A nanobody against an iron-molybdenum cofactor biosynthesis domain: guess each mutation, then read the answer

The target is a dinitrogenase iron-molybdenum cofactor biosynthesis domain-containing protein from Bacteroidota, possibly one domain of it: MMKKIAIPTDNNVSISDNFGKARWFKIISVEENHLETLDYIENKTHAYDPESRQSYEAIMSALKDCEVIITRNMGKGIQEELQSVNKKVIFTKEIQMDAAVDSFIRGSQTKK
The binder is a nanobody, and the starting design is: EVQLVESGGGLVQAGGSLRLSCVASGITKKRLVLAWYRQPPGNERDWVATIIYDEGDYADSVKGRFTVSRDNAKNTLYLQMNSLEPEDTATYYCWDDNNRIWGQGTLVTVSS

Modelled complex:
């Protein structure tokens, strides 16, 4: 079964430190041991108040097919919206995109 | 099989300009995200610029001097480098994020 994962970024190098203001959501799929970049979806919340219904709706629409979000931080309102539809939010301390993705794929399986 | 070939490197005086090209062949996947990296002599490979669709983002050290662009009809990624400094001396590599492949590199030497 394919899992689709969303990651906020401006440049595909680092994970945005502000989920709501990232320019892009990078969409990747993980199926067993396969990682594939599927798309980059523009985050259109720039035109809205980050706590507005319109911002939440834009984010929910952009991520409707994703099961998992990996982010450095996230506002409580949008986190609750995502969790209400069974999306999993994973908080990472990694700043670099490649490190965060590697850590997620390997998880605790490769501690040494 | 996807291959990337960089060209346009060479010796240039400080203050000069160069335009790098990266031509792709054997394309089998969408090319949504392309990037330039550079490896100064004796140093690690550093991110320079990323283009997502047609939107560019840049490392702080090159903002305002370098411009990334693409011509999708020619499967070519460009890096316009202006106001070159000796610190820009490096081997420049293109990266195709969707196909997950590096080019072989082109050397840029900036003399004082």
């Amino acid at each position: 079964m394919m899992k689709k994962i969303a990651i906020p970024t401006d440049n595909n190098v680092s994970i945005s430190d502000n989920f709501g203001k990232a320019r892009w959501f990078k969409i990747i799929s993980v199926e067993e041991n396969h990682l594939e970049t599927l798309d980059y979806i523009e985050n259109k919340t720039h035109a809205y108040d980050p706590e507005s219904r319109q911002s939440y709706e834009a984010i929910m629409s952009a991520l409707k097919d994703c099961e998992v979000i990996i982010t450095r931080n996230m506002g409580k309102g949008i986190q609750e919206e995502l969790q209400s539809v069974n999306k999993k939010v994973i908080f990472t301390k990694e700043i670099q995109m490649d490190a965060a993705v590697d850590s997620f794929i390997r998880g605790s399986q490769t501690k040494k | 099989e996807v291959q990337l070939v960089e060209s346009g490197g060479g010796l240039v005086q400080a203050g000069g300009s160069l335009r790098l090209s990266c031509v792709a062949s054997g394309i089998t996947k969408k090319r949504l995200v392309l990037a330039w990296y550079r490896q100064p002599p004796g140093n690690e490979r550093d991110w320079v610029a990323t283009i997502i669709y047609d939107e560019g983002d840049y490392a702080d050290s090159v903002k305002g001097r370098f411009t990334v662009s693409r011509d999708n009809a020619k499967n070519t990624l460009y890096l316009q480098m202006n106001s070159l400094e000796p610190e820009d001396t490096a081997t420049y590599y293109c990266w195709d994020d969707n196909n997950r492949i590096w080019g072989q590199g082109t050397l840029v030497t900036v003399s004082s």

Residues are numbered sequentially along each chain, not by an antibody scheme. Every structure and every outcome here is computed; nothing has been measured.

The site on the target combines strand residues (Trp24, Lys26, Leu35, Thr37, Leu38, Asp39 and Tyr40) with loop residues (Asp10, Asn11, Asn12, Val13 and Arg23). It offers aromatic surface, polar groups and both kinds of charge. In the starting model, the binder's CDR1 residues Leu32 and Val33 lie against target Tyr40. Framework Trp47 covers Asn11 and Val13. In CDR2, Thr50 hydrogen-bonds to the backbone of Asn11, Ile52 and Tyr53 rest on Trp24 and Tyr40, Glu55 pairs with Arg23, and Asp57 hydrogen-bonds to Asn11. In CDR3, Asp97 reaches Asn12, Tyr40 and Lys26.

Is aspartate 97 to histidine, in CDR3, likely to strengthen binding? No, it probably weakens it, and by a large margin. In the starting design Asp97 forms a salt bridge with target Lys26 and hydrogen bonds to Asn12 and Tyr40. The histidine variant gives no reliable pose, so its contacts can't be read. Losing a negative charge opposite a lysine may contribute. The starting design remains the best design so far.

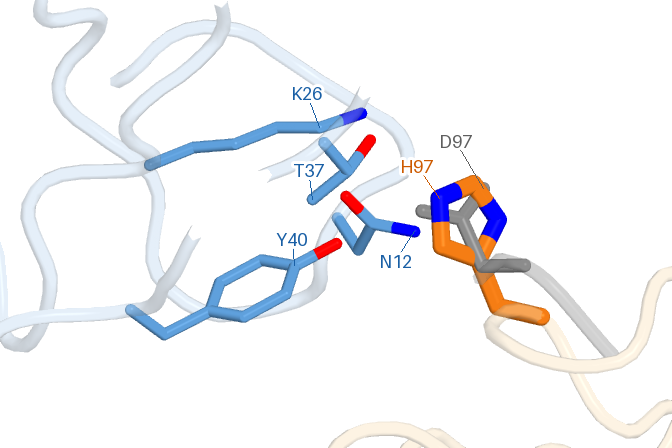
Aspartate 97 to histidine, with target residues Asn12, Lys26, Thr37 and Tyr40; the old side chain is gray, the new one orange and the target blue. Throughout, dashed lines are the polar contacts of just the one model drawn; the text goes by what most predictions agree on, which may be fewer bonds.

How would you tag the isoleucine 52 to valine variant, in CDR2: better, worse or tie? Worse, by prediction. Ile52 touches target Asn11, Trp24 and Tyr40. Valine is also greasy but smaller, so it may fill this spot less well. The model is too uncertain to show which contacts go. Isoleucine stays.

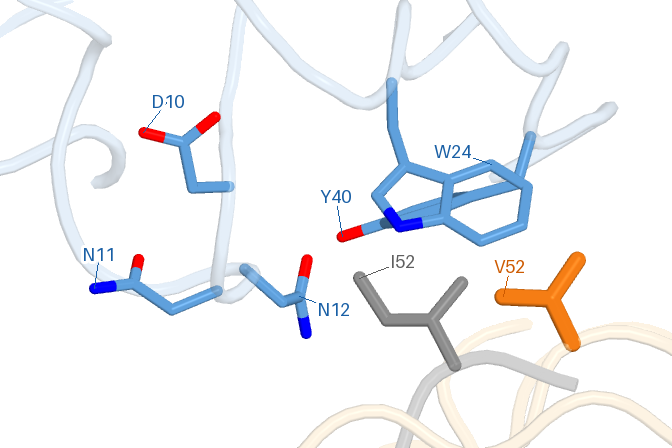
Isoleucine 52 to valine, with target residues Asp10, Asn11, Asn12, Trp24 and Tyr40.

Does leucine 32 to isoleucine, in CDR1, enhance binding of the binder to the target? Yes, it is predicted to enhance binding. The contacts don't explain why: Leu32 rests on target Asp39 and Tyr40, while Ile32 only grazes Tyr40, and binder Asp57 now sits near target Asp10, a pairing of like charges. Even so, this candidate becomes the best design so far, and Ile32 is carried forward.

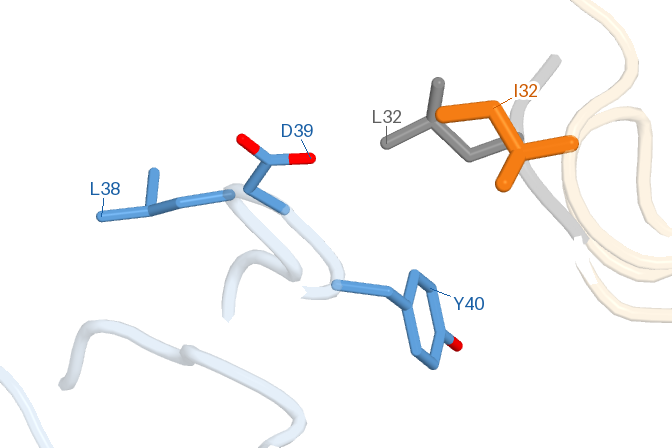
Leucine 32 to isoleucine, with target residues Leu38, Asp39 and Tyr40.

Does aspartate 57 to asparagine, in CDR2, strengthen or weaken the complex with the target? It is predicted to weaken it. Asp57 lies against target Asp10 and Asn11 and hydrogen-bonds to Asn11. Asparagine removes the like charge near Asp10 and bonds to that residue's backbone instead, but the hydrogen bond to Asn11 goes. Elsewhere, Asp97 gains contacts with Lys26 and Tyr40, while Glu55 comes off Trp24. Easing the repulsion apparently doesn't repay what is lost, and Asp57 stays.

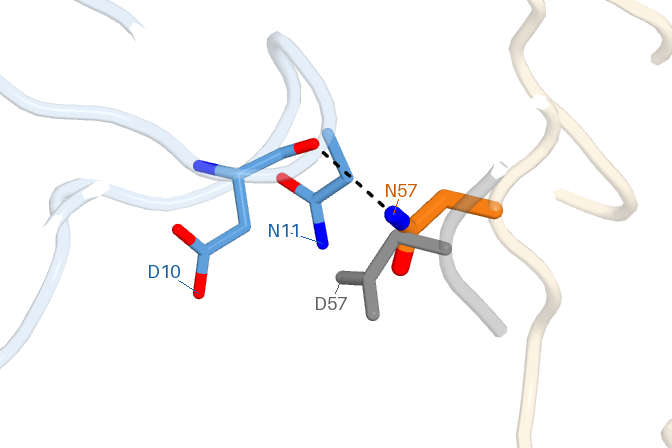
Aspartate 57 to asparagine, with target residues Asp10 and Asn11.

Is aspartate 57 to glutamate likely to strengthen binding? No, it probably weakens it. The longer acid keeps the negative charge and reaches target Arg23 in a salt bridge, but it gives up the hydrogen bond to Asn11, and Ile52 loses its contact with Asn11 too. Asp97 again gains Lys26 and Tyr40. The extra length may simply suit this spot less well than aspartate's. Asp57 stays.

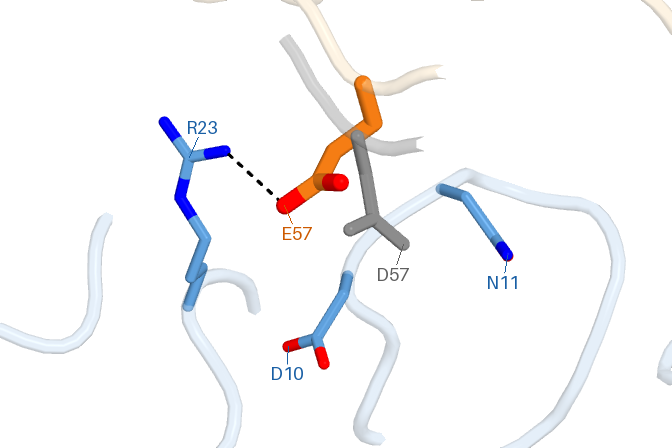
Aspartate 57 to glutamate, with target residues Asp10, Asn11 and Arg23.

How would you tag asparagine 98 to methionine, in CDR3: better, worse or tie? Better, according to the model. Asn98 has no steady contact with the target, whereas Met98 lies against target Thr37, and neighboring Asp97 gains a hydrogen bond to Tyr40. A flexible, greasy side chain probably makes use of surface that asparagine leaves idle. The best design so far now carries Ile32 and Met98.

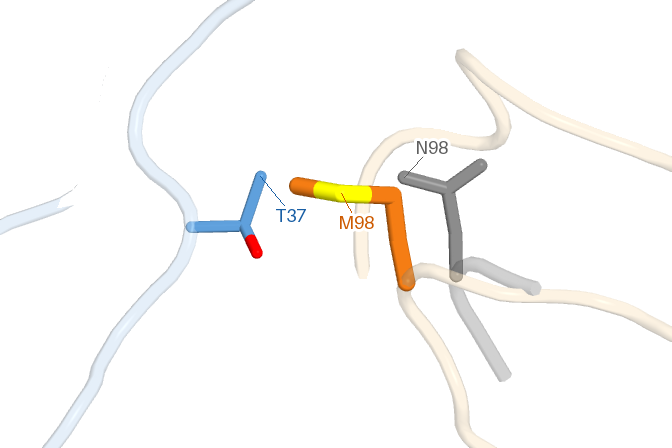
Asparagine 98 to methionine, with target residue Thr37.

Does threonine 50 to leucine, in CDR2, enhance binding? No, it is predicted to reduce binding a great deal. Thr50 touches target Asn11 and hydrogen-bonds to its backbone. Leucine's side chain can't form a hydrogen bond, which is a likely part of the problem, though the variant's pose is too unsure to confirm it. Threonine stays.

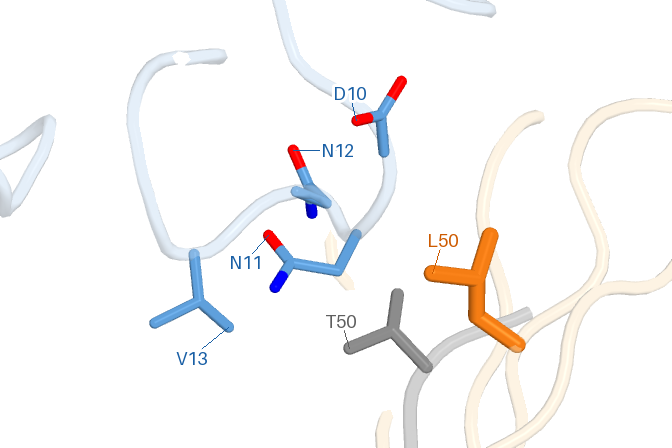
Threonine 50 to leucine, with target residues Asp10, Asn11, Asn12 and Val13.

Do valine 33 to tyrosine, in CDR1, and threonine 50 to tyrosine, in CDR2, together strengthen or weaken the complex? They are expected to weaken it greatly. Tyr33 keeps Val33's contacts with target Asn12 and Tyr40. Tyr50 swaps the bond to Asn11 for one to Arg23. Around them, Trp47 leaves Val13, Ile52 leaves Asn11 and Tyr53 leaves Tyr40, though Asp97 gains a salt bridge with Lys26. Two bulky rings may disturb their neighbors, but the pair can't show which one matters more. Neither is kept.

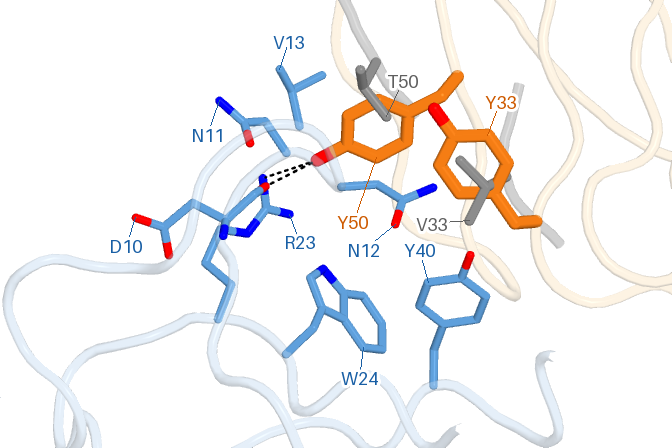
Valine 33 to tyrosine and threonine 50 to tyrosine, with target residues Asp10, Asn11, Asn12, Val13, Arg23, Trp24 and Tyr40.

Is isoleucine 52 to valine likely to strengthen binding now that Ile32 and Met98 are in place? No, it probably weakens it, this time by a large margin. Val52 keeps target Trp24 but loses Asn11 and Tyr40. Tyr53 also gives up Asp39 and Tyr40, and Glu55 leaves Trp24. New contacts from Asp97 to Lys26 and from Met98 to Tyr40 don't appear to compensate. The smaller side chain probably covers too little, and Ile52 stays.

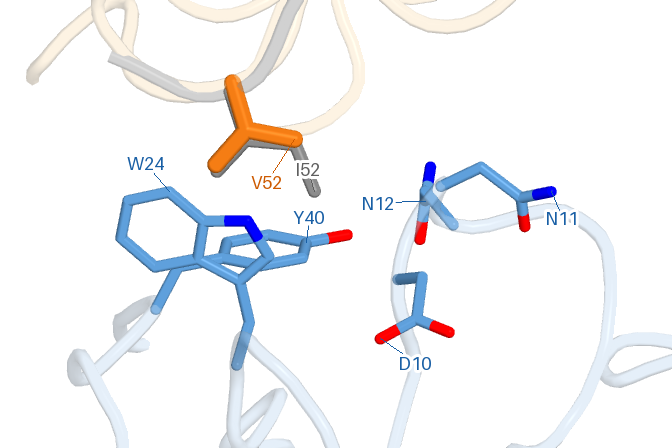
Isoleucine 52 to valine in the newer design, with target residues Asp10, Asn11, Asn12, Trp24 and Tyr40.

How would you tag threonine 50 to lysine combined with isoleucine 52 to arginine: better, worse or tie? Much worse, by prediction. The pair replaces a small polar residue at Asn11 and a greasy one at Trp24 and Tyr40 with two long positive charges. Burying such charges is usually costly, which may be the trouble here, but no trustworthy pose shows it, and the two effects can't be separated. Both original residues stay.

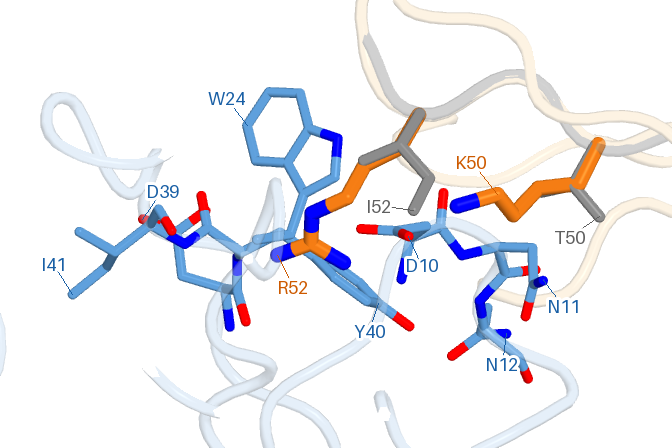
Threonine 50 to lysine and isoleucine 52 to arginine, laid onto the earlier design's pose, with target residues Asp10, Asn11, Asn12, Trp24, Asp39, Tyr40 and Ile41.

Does isoleucine 52 to lysine, on its own, enhance binding? No, it is predicted to reduce binding strongly. Ile52 meets target Asn11, Trp24 and Tyr40 with a purely greasy surface. Lysine brings a charge to that contact, a plausible reason for the drop, although the model settles on no dependable arrangement. Ile52 stays.

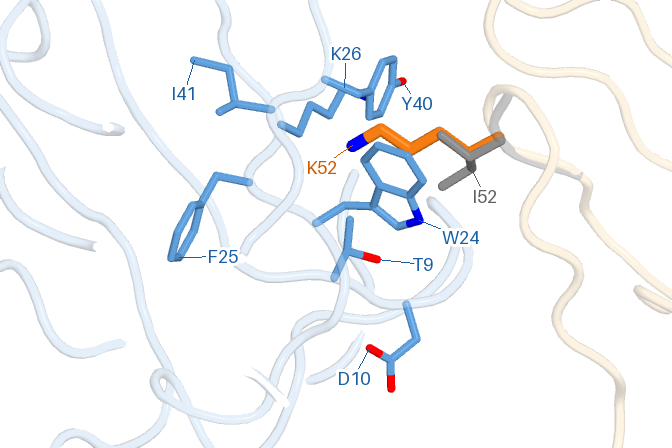
Isoleucine 52 to lysine, laid onto the earlier design's pose, with target residues Thr9, Asp10, Trp24, Phe25, Lys26, Tyr40 and Ile41.

Do threonine 50 to glutamine and glutamate 55 to tyrosine, both in CDR2, strengthen or weaken the complex? They are predicted to weaken it. Gln50 keeps the hydrogen bond to the backbone of target Asn11. Tyr55 still covers Trp24 and touches Arg23, but the salt bridge to Arg23 is gone. Trp47 loses Asn11 and Val13, and Ile52 loses Asn11. The lost charge pair may matter, though the shared result can't be assigned to either mutation. Thr50 and Glu55 stay.

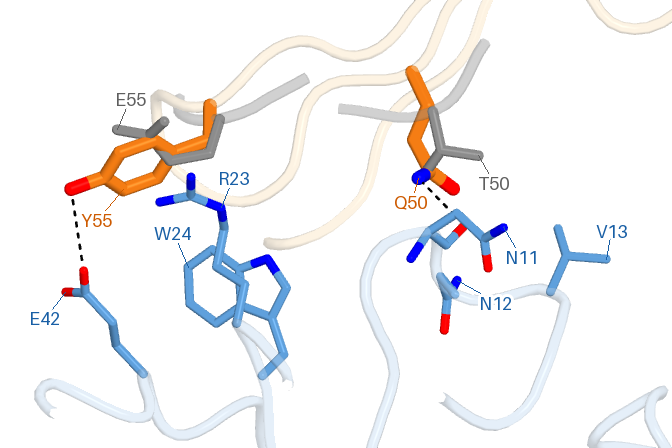
Threonine 50 to glutamine and glutamate 55 to tyrosine, with target residues Asn11, Asn12, Val13, Arg23, Trp24 and Glu42.

Is threonine 50 to isoleucine likely to strengthen binding? No, it probably weakens it by a wide margin. Isoleucine is branched like threonine but lacks the hydroxyl, so its side chain can't replace the hydrogen bond to target Asn11's backbone. That is the likeliest reading, with no firm pose to check it against. Thr50 stays.

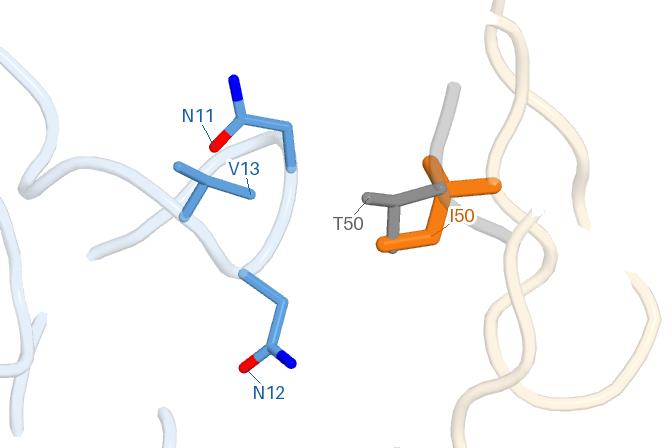
Threonine 50 to isoleucine, with target residues Asn11, Asn12 and Val13.

How would you tag isoleucine 32 to phenylalanine together with aspartate 57 to tyrosine: better, worse or tie? Much worse, the model suggests. Ile32 touches target Tyr40 only lightly, while Asp57 hydrogen-bonds to Asn11. Both mutations add a large ring, and the tyrosine also removes a charge. With no reliable pose, the contacts explain nothing further, and the blame can't be divided. Ile32 and Asp57 stay.

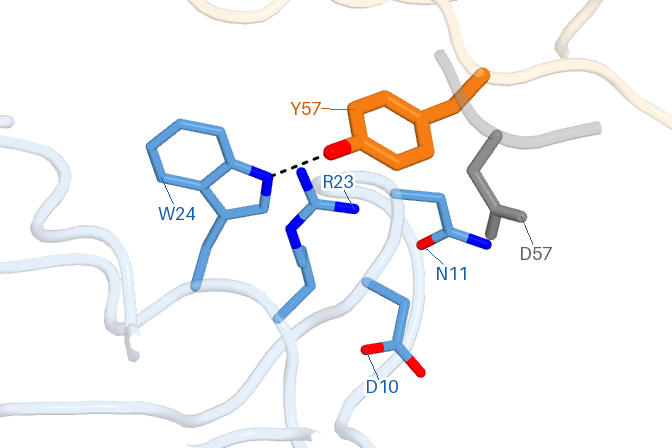
Aspartate 57 to tyrosine, with target residues Asp10, Asn11, Arg23 and Trp24.

Does isoleucine 32 to tyrosine combined with tyrosine 53 to glycine enhance binding? No, it is predicted to reduce binding sharply. Tyr53 covers target Trp24 and Tyr40 and hydrogen-bonds to Asp39; Gly53, having no side chain, offers none of this. Tyr32 moves onto Trp24, while Ile52 loses Tyr40 and Glu55 loses Trp24. Asp97 and Met98 gain contacts with Lys26 and Tyr40 respectively. The emptied position 53 is a likely factor, but the pair doesn't isolate it. Both original residues stay.

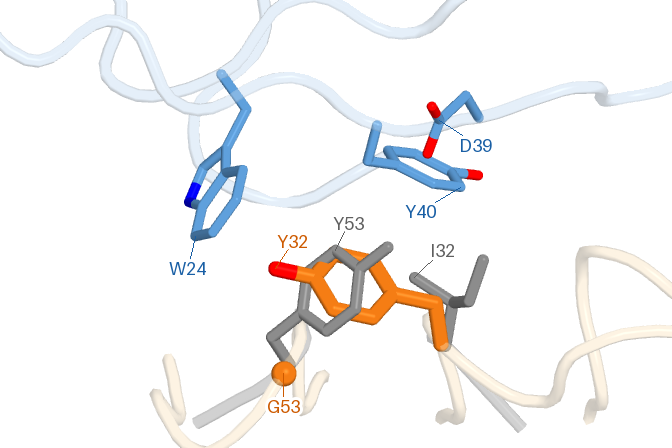
Isoleucine 32 to tyrosine and tyrosine 53 to glycine, with target residues Trp24, Asp39 and Tyr40.

Does tyrosine 53 to histidine strengthen or weaken the complex? It is predicted to weaken it. His53 still rests on target Trp24 but loses Tyr40 and the hydrogen bond to Asp39. Histidine's ring is smaller and more polar than tyrosine's, which may be why it covers less. Tyr53 stays.

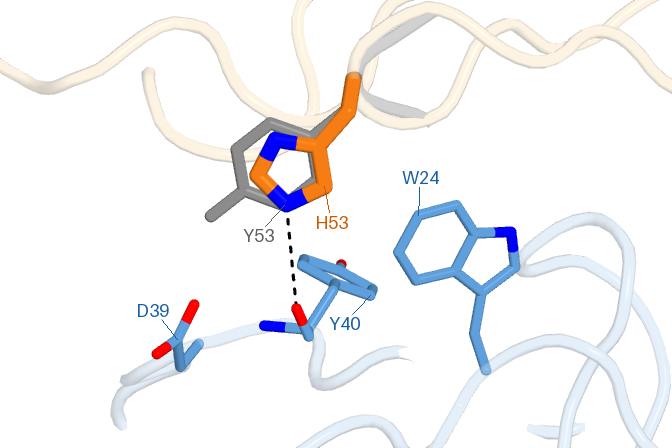
Tyrosine 53 to histidine, with target residues Trp24, Asp39 and Tyr40.

Are valine 33 to alanine and aspartate 97 to histidine, made together, likely to strengthen binding? Yes, likely. Ala33 keeps target Tyr40 and gives up Asn12. His97 trades Asp97's hydrogen bonds to Asn12 and Tyr40 for bonds to Lys26 and Thr37, and lies against Asn12 and Thr37. Those new polar contacts may help. Histidine 97 alone fares badly in the starting design, but that background also lacks Ile32 and Met98, so the rescue can't be credited to Ala33. Both mutations are carried forward.

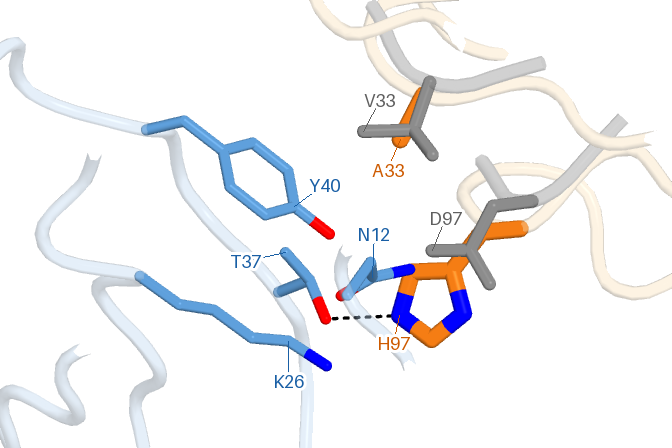
Valine 33 to alanine and aspartate 97 to histidine, with target residues Asn12, Lys26, Thr37 and Tyr40.

This is the overall best design, predicted to be far better than the start, with Ile32, Ala33, His97 and Met98: EVQLVESGGGLVQAGGSLRLSCVASGITKKRIALAWYRQPPGNERDWVATIIYDEGDYADSVKGRFTVSRDNAKNTLYLQMNSLEPEDTATYYCWDHMNRIWGQGTLVTVSS

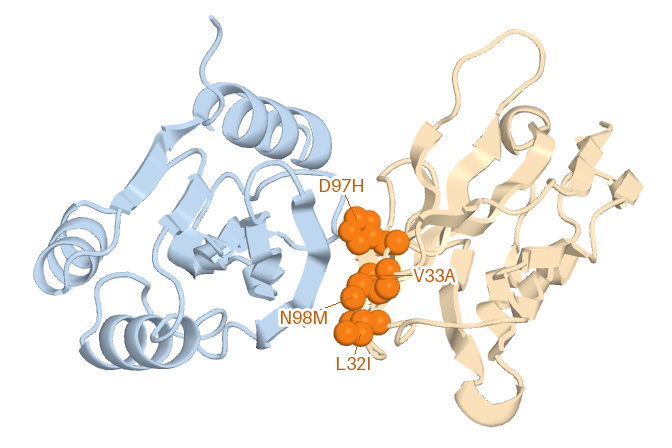
The whole final complex, with the target pale blue, the binder pale orange and the side chains that differ from the start as orange spheres.

What does this target want from a binder? The predictions favor a CDR2 that keeps its original chemistry. Position 50 favors threonine, small and able to hydrogen-bond to Asn11's backbone; leucine and isoleucine both fare far worse. Position 52 favors isoleucine against Asn11, Trp24 and Tyr40: valine falls short twice, and lysine fails badly. Position 53 favors tyrosine, which serves Trp24, Tyr40 and Asp39 at once. Position 57 favors aspartate over both asparagine and glutamate, despite its closeness to Asp10. Glutamate 55 pairs with Arg23 and is best left alone, though its only replacement is tested alongside another mutation.

The gains come from CDR1 and CDR3. Position 32 favors isoleucine, for reasons the contacts don't show, and larger rings there appear only in losing pairs. Position 98 favors a greasy side chain such as methionine against Thr37. Alanine 33 with histidine 97 is favored as a pair, in a design that already has Ile32 and Met98; their separate contributions remain unknown. Above all, avoid putting a positive charge at position 52 or giving up the hydrogen-bonding side chain at position 50.